Client: What surface of the target does this antibody Fv cover?

Consultant: Mostly the strands of UPF0250 protein CMP84_04275, from Gammaproteobacteria, where hydrophobic side chains lie among lysines, plus nearby loops and part of a helix. All structures and effects here are computed predictions, not measurements.

Client: The target sequence is: MHDESGPESGDDQSTGAKEAPPKIEFPCLYPIKVIGHAVSDFREKVLAAIERHTGALDLELIQARPSKQKNYVSITVTIAATGEEQLQNIFTDLKEIESVKLVL

The starting design is: VH: QITLKESGPTLVKPTQTLTLTCTFSGFSDDDEIDLVSWIRQPPGKALEWLASILWNDSKLYNPSLKSRLTVTKDTSKNQVVLTMTNMDPVDTATYYCARLEEVTLAYWGQGTLVTVSS VL: DIQMTQSPSSLSTSVGDRVTITCRASQDVSKVVAWYQQKPGKAPKLLIYDAFILQSGVASRFSGSGSGTDFTFTISSLQPEDVATYFCQQQYNHIPTFGQGTKLEIK

The predicted pose of the binder on its target:
Amino acid sequence: MHDESGPESGDDQSTGAKEAPPKIEFPCLYPIKVIGHAVSDFREKVLAAIERHTGALDLELIQARPSKQKNYVSITVTIAATGEEQLQNIFTDLKEIESVKLVL
Amino acid sequence: QITLKESGPTLVKPTQTLTLTCTFSGFSDDDEIDLVSWIRQPPGKALEWLASILWNDSKLYNPSLKSRLTVTKDTSKNQVVLTMTNMDPVDTATYYCARLEEVTLAYWGQGTLVTVSS
Amino acid sequence: DIQMTQSPSSLSTSVGDRVTITCRASQDVSKVVAWYQQKPGKAPKLLIYDAFILQSGVASRFSGSGSGTDFTFTISSLQPEDVATYFCQQQYNHIPTFGQGTKLEIK
């Protein structure tokens, strides 16, 4: 979760929403996109960081795409997310990887 | 060739709702919209982020304005729409949409000045 | 949120001079910092991203450096067309925040 308001299917970002924002119902399929430098161990480090919190990933739910200039790579991983704390831990671990620049 | 364009009213009365549309052109059909942000700039002042909408339809809002903002996207029309309720003269600003390329907001619309007055 | 504190707020100098503008982030943003040029009535134009990478089509007199919390933008030799306001911006946490800007003028 990016903050207390988390990923949303419609709204939010705040702790005290005036109308409580819709929450993600867990468990759910949750796609994560990681963008970073196209270095040789980027994929390995990204997948390891996610697998620490999910266990083995479904290879069919992993897609990688180079940027137009090929200096960056994007990896999309769809996970079976179990809760907001799991997502927050994943995002934190991903952002500690030097080659990772954005986690969306 | 790649362009973003903001459209909507340029004059709004206090308490009214502002609706702005960002339309994209010049992108290939295979280009996914990773992130689009709405950003405003009051005359002579700093840029202020309002909202973002992500490729997976997640939405992020400036916490100080969250109760007044809604962002949506229509991929079939290449559009992202911002709605801001209860406009006030302090909301007078140029409103921009900007789109992520790689790791930064590289594409910006020309901006639209929205004046809020009686 | 992550605040970007930019200095100086304005700067007046001569053609050919070296210009230095700094930004400080309220927390570690790695190198996920961009620099923009904005001329009156125009949208911001991206010059530098990832702290030091020059955007395509941007003149080589522009450069950036820094990591963590302290970032520097430099114009090696000021040209008349560089009169503008310059902003830093971070996007480390999905929420872009901007410095207050530096208005650059020629004496």
């Amino acid at each position: 979760m990016h903050d207390e308001s988390g990923p949303e299917s419609g709204d939010d970002q705040s702790t005290g929403a005036k109308e409580a924002p819709p929450k993600i119902e867990f468990p759910c399929l949750y796609p994560i996109k990681v963008i970073g430098h196209a270095v040789s161990d980027f994929r390995e480090k990204v997948l390891a960081a996610i697998e620490r919190h999910t266990g083995a990933l479904d290879l069919e739910l992993i897609q990688a795409r180079p940027s137009k200039q090929k200096n960056y790579v994007s990896i999309t991983v769809t996970i079976a997310a179990t809760g907001e704390e799991q997502l927050q831990n994943i995002f934190t671990d991903l952002k500690e990887i030097e080659s990772v620049k954005l986690v969306l | 060739q790649i362009t973003l364009k903001e459209s909507g009213p340029t004059l709004v009365k206090p308490t009214q709702t502002l609706t702005l549309t960002c339309t994209f052109s010049g992108f290939s059909d295979d280009d996914e919209i990773d992130l689009v942000s709405w950003i405003r700039q009051p005359p002579g002042k700093a840029l202020e982020w309002l909202a973002s909408i992500l490729w997976n339809d997640s939405k992020l809002y400036n916490p100080s304005l969250k109760s007044r903002l809604t962002v949506t996207k229509d991929t079939s029309k290449n559009q992202v729409v911002l709605t801001m309720t209860n406009m006030d003269p302090v909301d007078t600003a140029t409103y921009y949409c900007a789109r992520l390329e790689e790791v930064t907001l590289a594409y910006w619309g020309q901006g639209t000045l929205v004046t809020v007055s009686s | 949120d992550i605040q970007m504190t930019q200095s100086p707020s304005s700067l007046s100098t001569s053609v050919g001079d070296r210009v230095t503008i700094t930004c400080r982030a309220s927390q570690d943003v790695s190198k996920v910092v961009a620099w923009y040029q904005q001329k009156p009535g125009k949208a911001p134009k991206l010059l530098i991203y990832d702290a030091f990478i020059l955007q395509s089509g941007v003149a080589s007199r522009f450069s950036g450096s820094g990591s963590g919390t302290d970032f520097t933008f430099t114009i090696s030799s000021l040209q008349p067309e560089d009169v503008a306001t310059y902003f830093c911006q971070q996007q480390y946490n999905h929420i872009p925040t901007f410095g207050q800007g530096t208005k650059l003028e020629i004496k």

Numbering is sequential along each chain. HC and LC mark the binder's heavy and light chains; unmarked residues are the target's. Would you keep LC N93->Y or drop it?

Consultant: Either way; predicted binding doesn't shift, so the baseline, our best design so far, stays. Both side chains only graze K95 from CDR-L3, and the ring finds nothing more to hold.

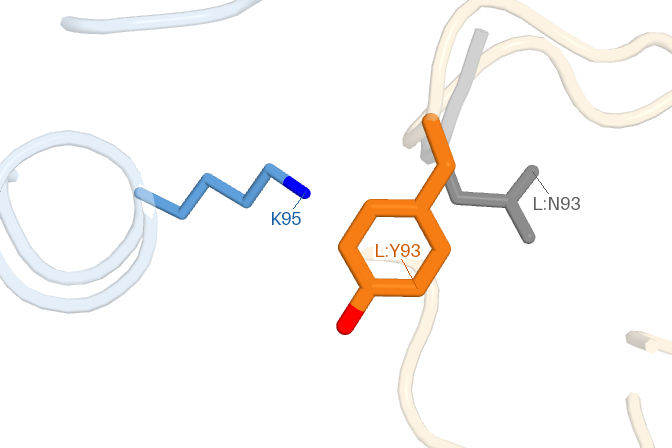
LC N93->Y near K95, with the old side chain gray, the new one orange and target residues blue. Throughout, dashed lines are the polar contacts of just the one model drawn; the discussion ignores those that don't recur across predictions.

Client: Would HC D34->T/LC Y49->F outcompete the baseline?

Consultant: Plausibly not; they are modelled as evenly matched, and neither substitution is kept. In CDR-H1, threonine trades a salt bridge with K33 for simple contact. In the LC framework, phenylalanine rests against Y72 as tyrosine does, suggesting the hydroxyl matters little.

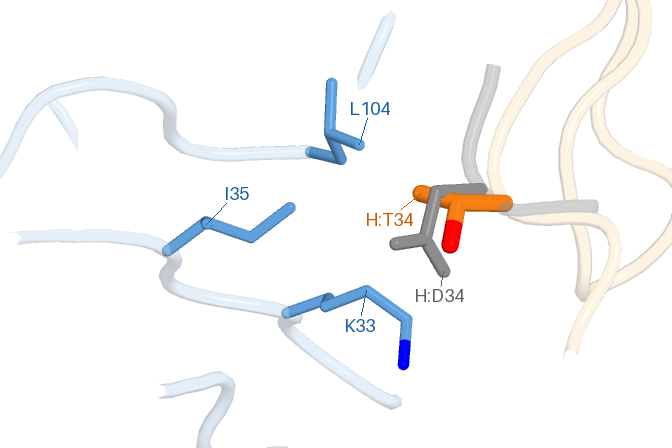
HC D34->T with K33, I35 and L104.

Client: What does HC Y61->D/HC E101->L do to binding strength?

Consultant: Predicted strength decreases, so the baseline stands. HC Y61 in CDR-H2 has no consistent target contact, and HC E101 in CDR-H3 only brushes K68. The mutant cannot be placed reliably, and those sparse contacts don't explain why.

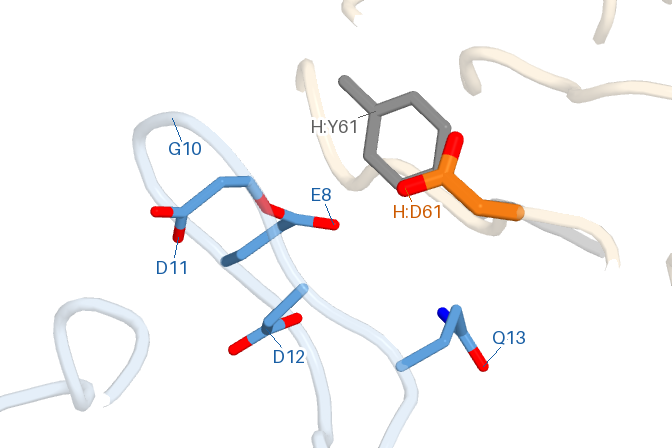
HC Y61->D laid onto the baseline pose, near D11, D12 and Q13.

Client: Keep or drop HC W55->F?

Consultant: Keep it; predicted binding improves, making this the new baseline. Tryptophan in CDR-H2 lies against P31, K33, T76 and L104; phenylalanine exchanges T76 for I32. HC N56 also settles against P31, and LC H94 against F91. The smaller ring probably fits this largely nonpolar patch more snugly.

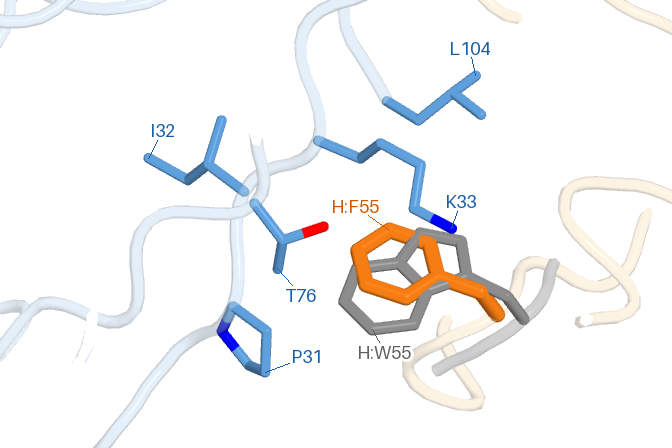
HC W55->F among P31, I32, K33, T76 and L104.

Client: Would LC I95->S beat that baseline to the target?

Consultant: Probably not; the predictions are level, so isoleucine stays. Neither residue engages the target steadily from this CDR-L3 position. Elsewhere, HC D34 gains contact with L104, while LC D50 loses its packing against K101 and LC H94 leaves F91.

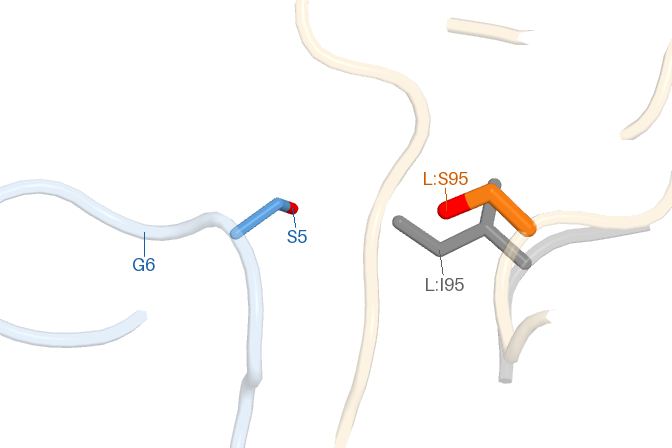
LC I95->S with S5 and G6.

Client: How does HC F55->M affect binding strength?

Consultant: It falls sharply in the prediction, so phenylalanine stays. Methionine reaches P31 and K33 but loses I32 and L104. The binder shifts, and HC N56 loses its hydrogen bond to the P31 backbone. A flexible hydrophobic chain apparently cannot replace a flat, rigid ring here.

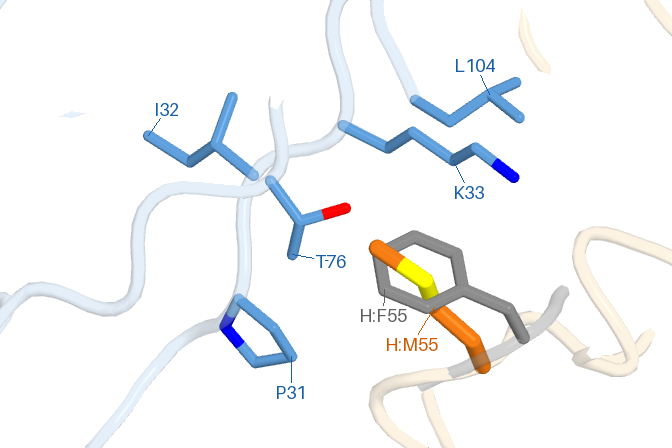
HC F55->M with P31, I32, K33 and L104.

Client: Would you keep HC F55->S/LC N93->S?

Consultant: Drop it; predicted binding suffers badly. HC S55 holds none of the ring's contacts, while LC S93 still just skims K95. The pose moves, breaking the HC E32 salt bridge to K33 and the HC N56 bond to P31. Losing the ring is the likelier cause, though this mutant doesn't isolate it.

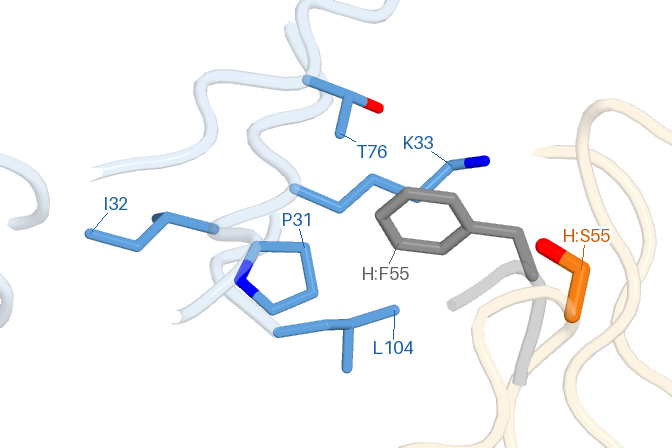
HC F55->S with P31, I32, K33 and L104.

Client: Would HC F55->W/LC I95->R outcompete the baseline?

Consultant: No, it is predicted to lose by a wide margin, and is dropped. Tryptophan again touches T76 instead of I32, but now the binder moves and HC N56 lets go of P31. LC R95 brushes K18, where isoleucine has no steady partner. Tryptophan alone costs less, so arginine may add a penalty, perhaps through like charges.

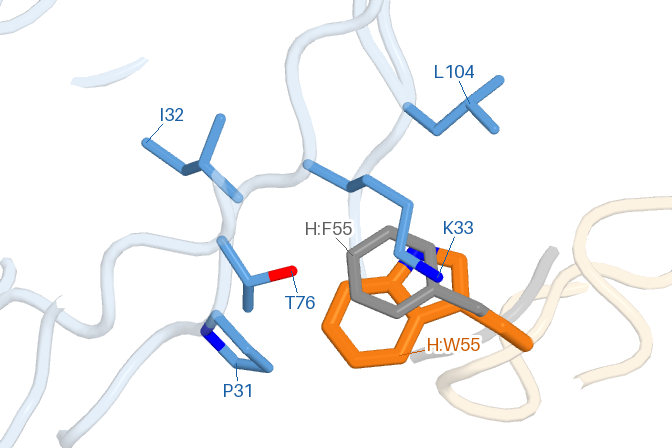
HC F55->W with P31, K33, T76 and L104.

Client: What is the impact of LC D50->I?

Consultant: Computed binding strength decreases, so aspartate remains. From CDR-L2, it hydrogen-bonds to H37 and forms a salt bridge with K101. Isoleucine still leans on K101 but can make neither polar link, and a new contact between HC V103 and I35 apparently doesn't compensate.

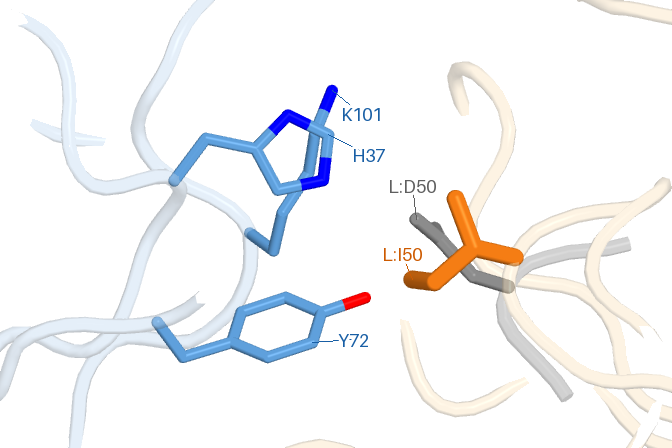
LC D50->I with H37, Y72 and K101.

Client: Is HC E32->D/HC N56->A one to keep or drop?

Consultant: Drop it; binding is expected to suffer greatly. In the baseline, HC E32 in CDR-H1 pairs with K33, and HC N56 in CDR-H2 bonds to the P31 backbone. The shorter acid may not reach, and alanine has no side-chain donor. But the mutant's placement is uncertain, and neither substitution can be singled out.

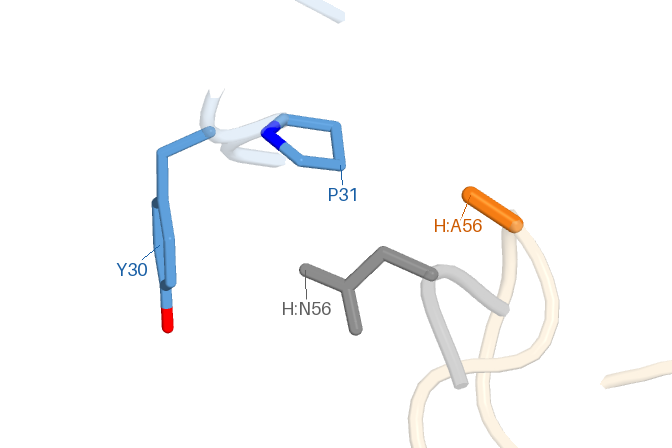
HC N56->A beside Y30 and P31.

Client: Would LC D50->Y win against the baseline?

Consultant: No, the prediction is that it loses, so it is set aside. Tyrosine touches K101 and hydrogen-bonds to it, but the salt bridge and H37 bond go, and the pose shifts. Taken with isoleucine, this suggests the site prefers a compact carboxylate.

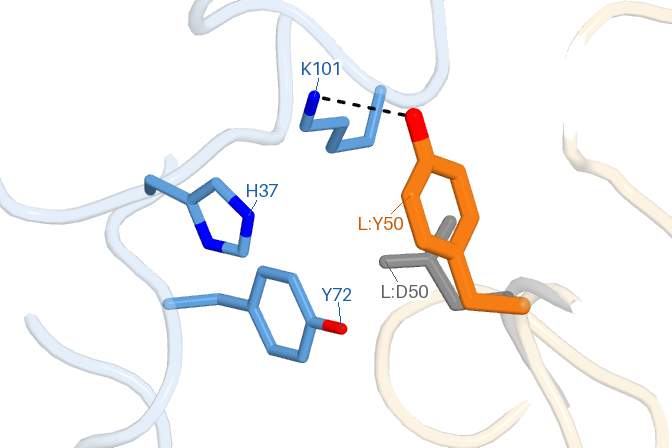
LC D50->Y with H37, Y72 and K101.

Client: What happens to binding strength with HC S58->N/LC Q91->L?

Consultant: Predicted strength increases, and both substitutions enter the baseline. In CDR-H2, serine hardly reaches Y30, whereas the longer asparagine hydrogen-bonds to Y30 and S5. In CDR-L3, leucine meets L102 as glutamine does, but offers it a nonpolar partner. Either or both could account for the gain.

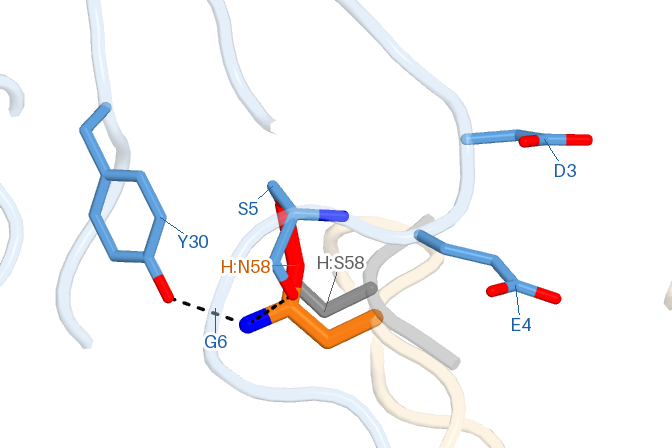
HC S58->N with D3, E4, S5 and Y30.

Client: Would you keep or drop HC Y61->L/LC Y92->G?

Consultant: Either way; modelled binding holds steady, and the baseline is unchanged. HC L61 gives up only a faint touch on E4. In CDR-L3, glycine replaces the ring's contact with K95 by a backbone hydrogen bond. The binder shifts and LC S30 gains a backbone bond to K101, possibly offsetting the missing ring.

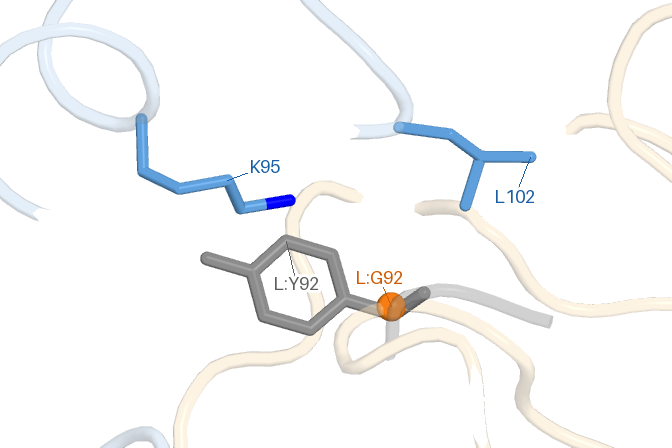
LC Y92->G with K95 and L102.

Client: Would HC L100->V/LC Y92->I outcompete the baseline?

Consultant: No, it would be expected to lose, so neither is kept. HC L100 in CDR-H3 sits against L102, which the shorter valine scarcely reaches, and LC I92 only grazes K95. The pose shifts, and a new hydrogen bond from LC N93 to K95 seems not to repay the looser fit.

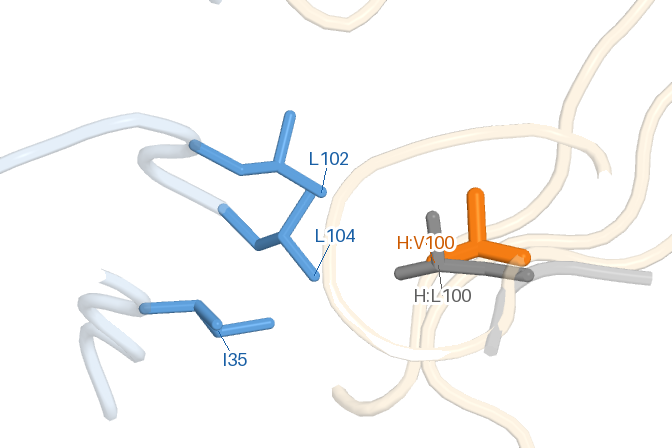
HC L100->V with I35, L102 and L104.

Client: And the effect of HC L100->V/LC Y92->V?

Consultant: Predicted binding strength decreases, and the baseline stays. Contact with L102 and K95 thins again, although the shifted binder bonds LC N93 to K95 and LC K31 to the I97 backbone. Since the mutant with LC G92 holds level, suspicion falls on HC V100, but branched residues at LC 92 could also hurt.

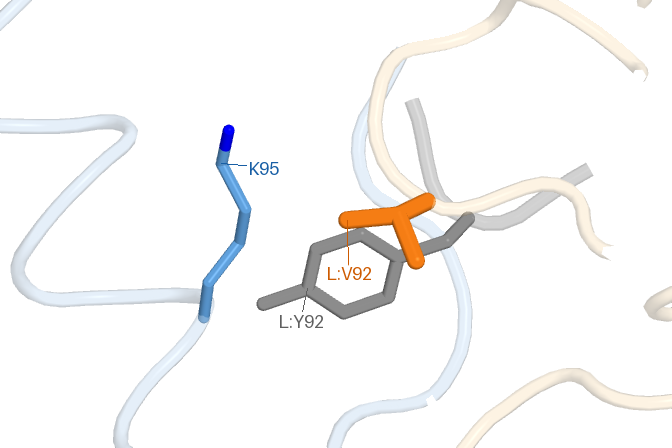
LC Y92->V beside K95.

Client: Keep or drop HC E102->D?

Consultant: Either way; computed binding is about the same, so glutamate stays. The shorter acid in CDR-H3 retains contact with Y72 but loses the hydrogen bond to S67 as the pose adjusts. That bond seems to contribute little.

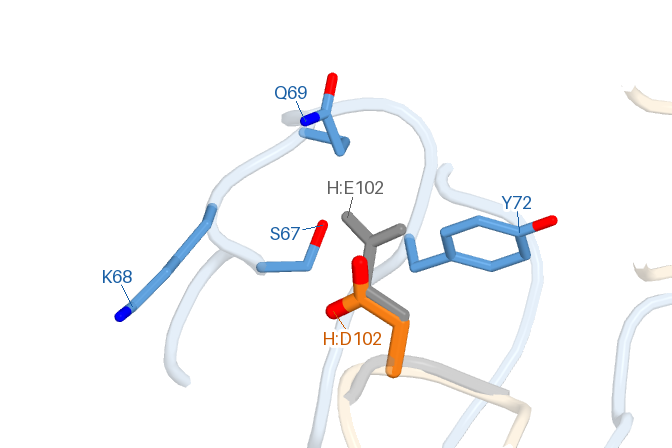
HC E102->D with S67, K68, Q69 and Y72.

Client: Would HC Y61->K/HC E102->S outcompete the baseline?

Consultant: Plausibly not; they look evenly matched in the prediction, and neither is adopted. Lysine loses the slight touch on E4, and serine keeps Y72 but not S67. In the shifted pose, HC E101 meets K68 and bonds to its backbone, which may compensate.

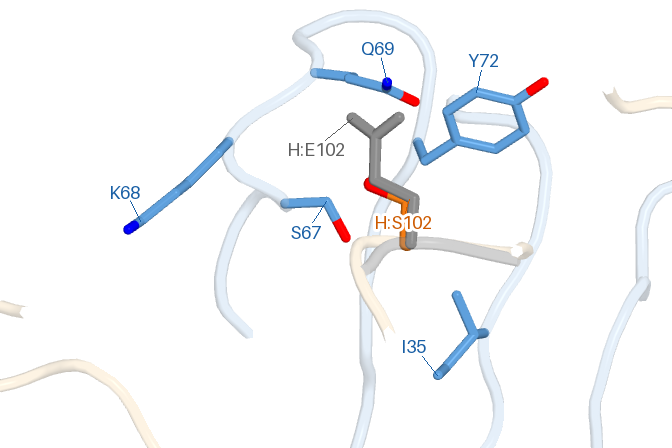
HC E102->S with S67, K68 and Y72.

Client: Which design comes out best overall?

Consultant: The one carrying HC W55->F/HC S58->N/LC Q91->L. It is predicted to bind far better than the start, with a confidently modelled interface.

Its sequence is: VH: QITLKESGPTLVKPTQTLTLTCTFSGFSDDDEIDLVSWIRQPPGKALEWLASILFNDNKLYNPSLKSRLTVTKDTSKNQVVLTMTNMDPVDTATYYCARLEEVTLAYWGQGTLVTVSS VL: DIQMTQSPSSLSTSVGDRVTITCRASQDVSKVVAWYQQKPGKAPKLLIYDAFILQSGVASRFSGSGSGTDFTFTISSLQPEDVATYFCQQLYNHIPTFGQGTKLEIK

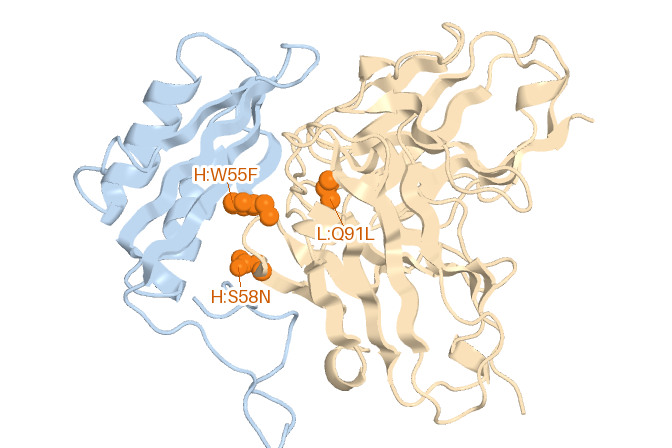
The final complex, target pale blue and binder pale orange, with side chains that differ from the start as orange spheres.

Client: So what does this target want from a binder?

Consultant: The predictions favor a close hydrophobic fit bordered by polar partners. The clearest preferences are phenylalanine at HC 55, against P31, I32, K33 and L104, and aspartate at LC 50, serving H37 and K101.

Paired substitutions give less direct support for leucines at HC 100 and LC 91 against L102, asparagine at HC 56 for the P31 backbone, asparagine at HC 58 for S5 and Y30, and glutamate at HC 32 opposite K33. HC 34, HC 102 and LC 49 look more forgiving, as does tyrosine at LC 93.

The predictions argue against a bulkier, flexible or small polar residue at HC 55, and against swapping the LC 50 acid for a bulky neutral one. More tentatively, avoid arginine at LC 95, shortening HC 32 and HC 56 together, and combining valine at HC 100 with a branched residue at LC 92.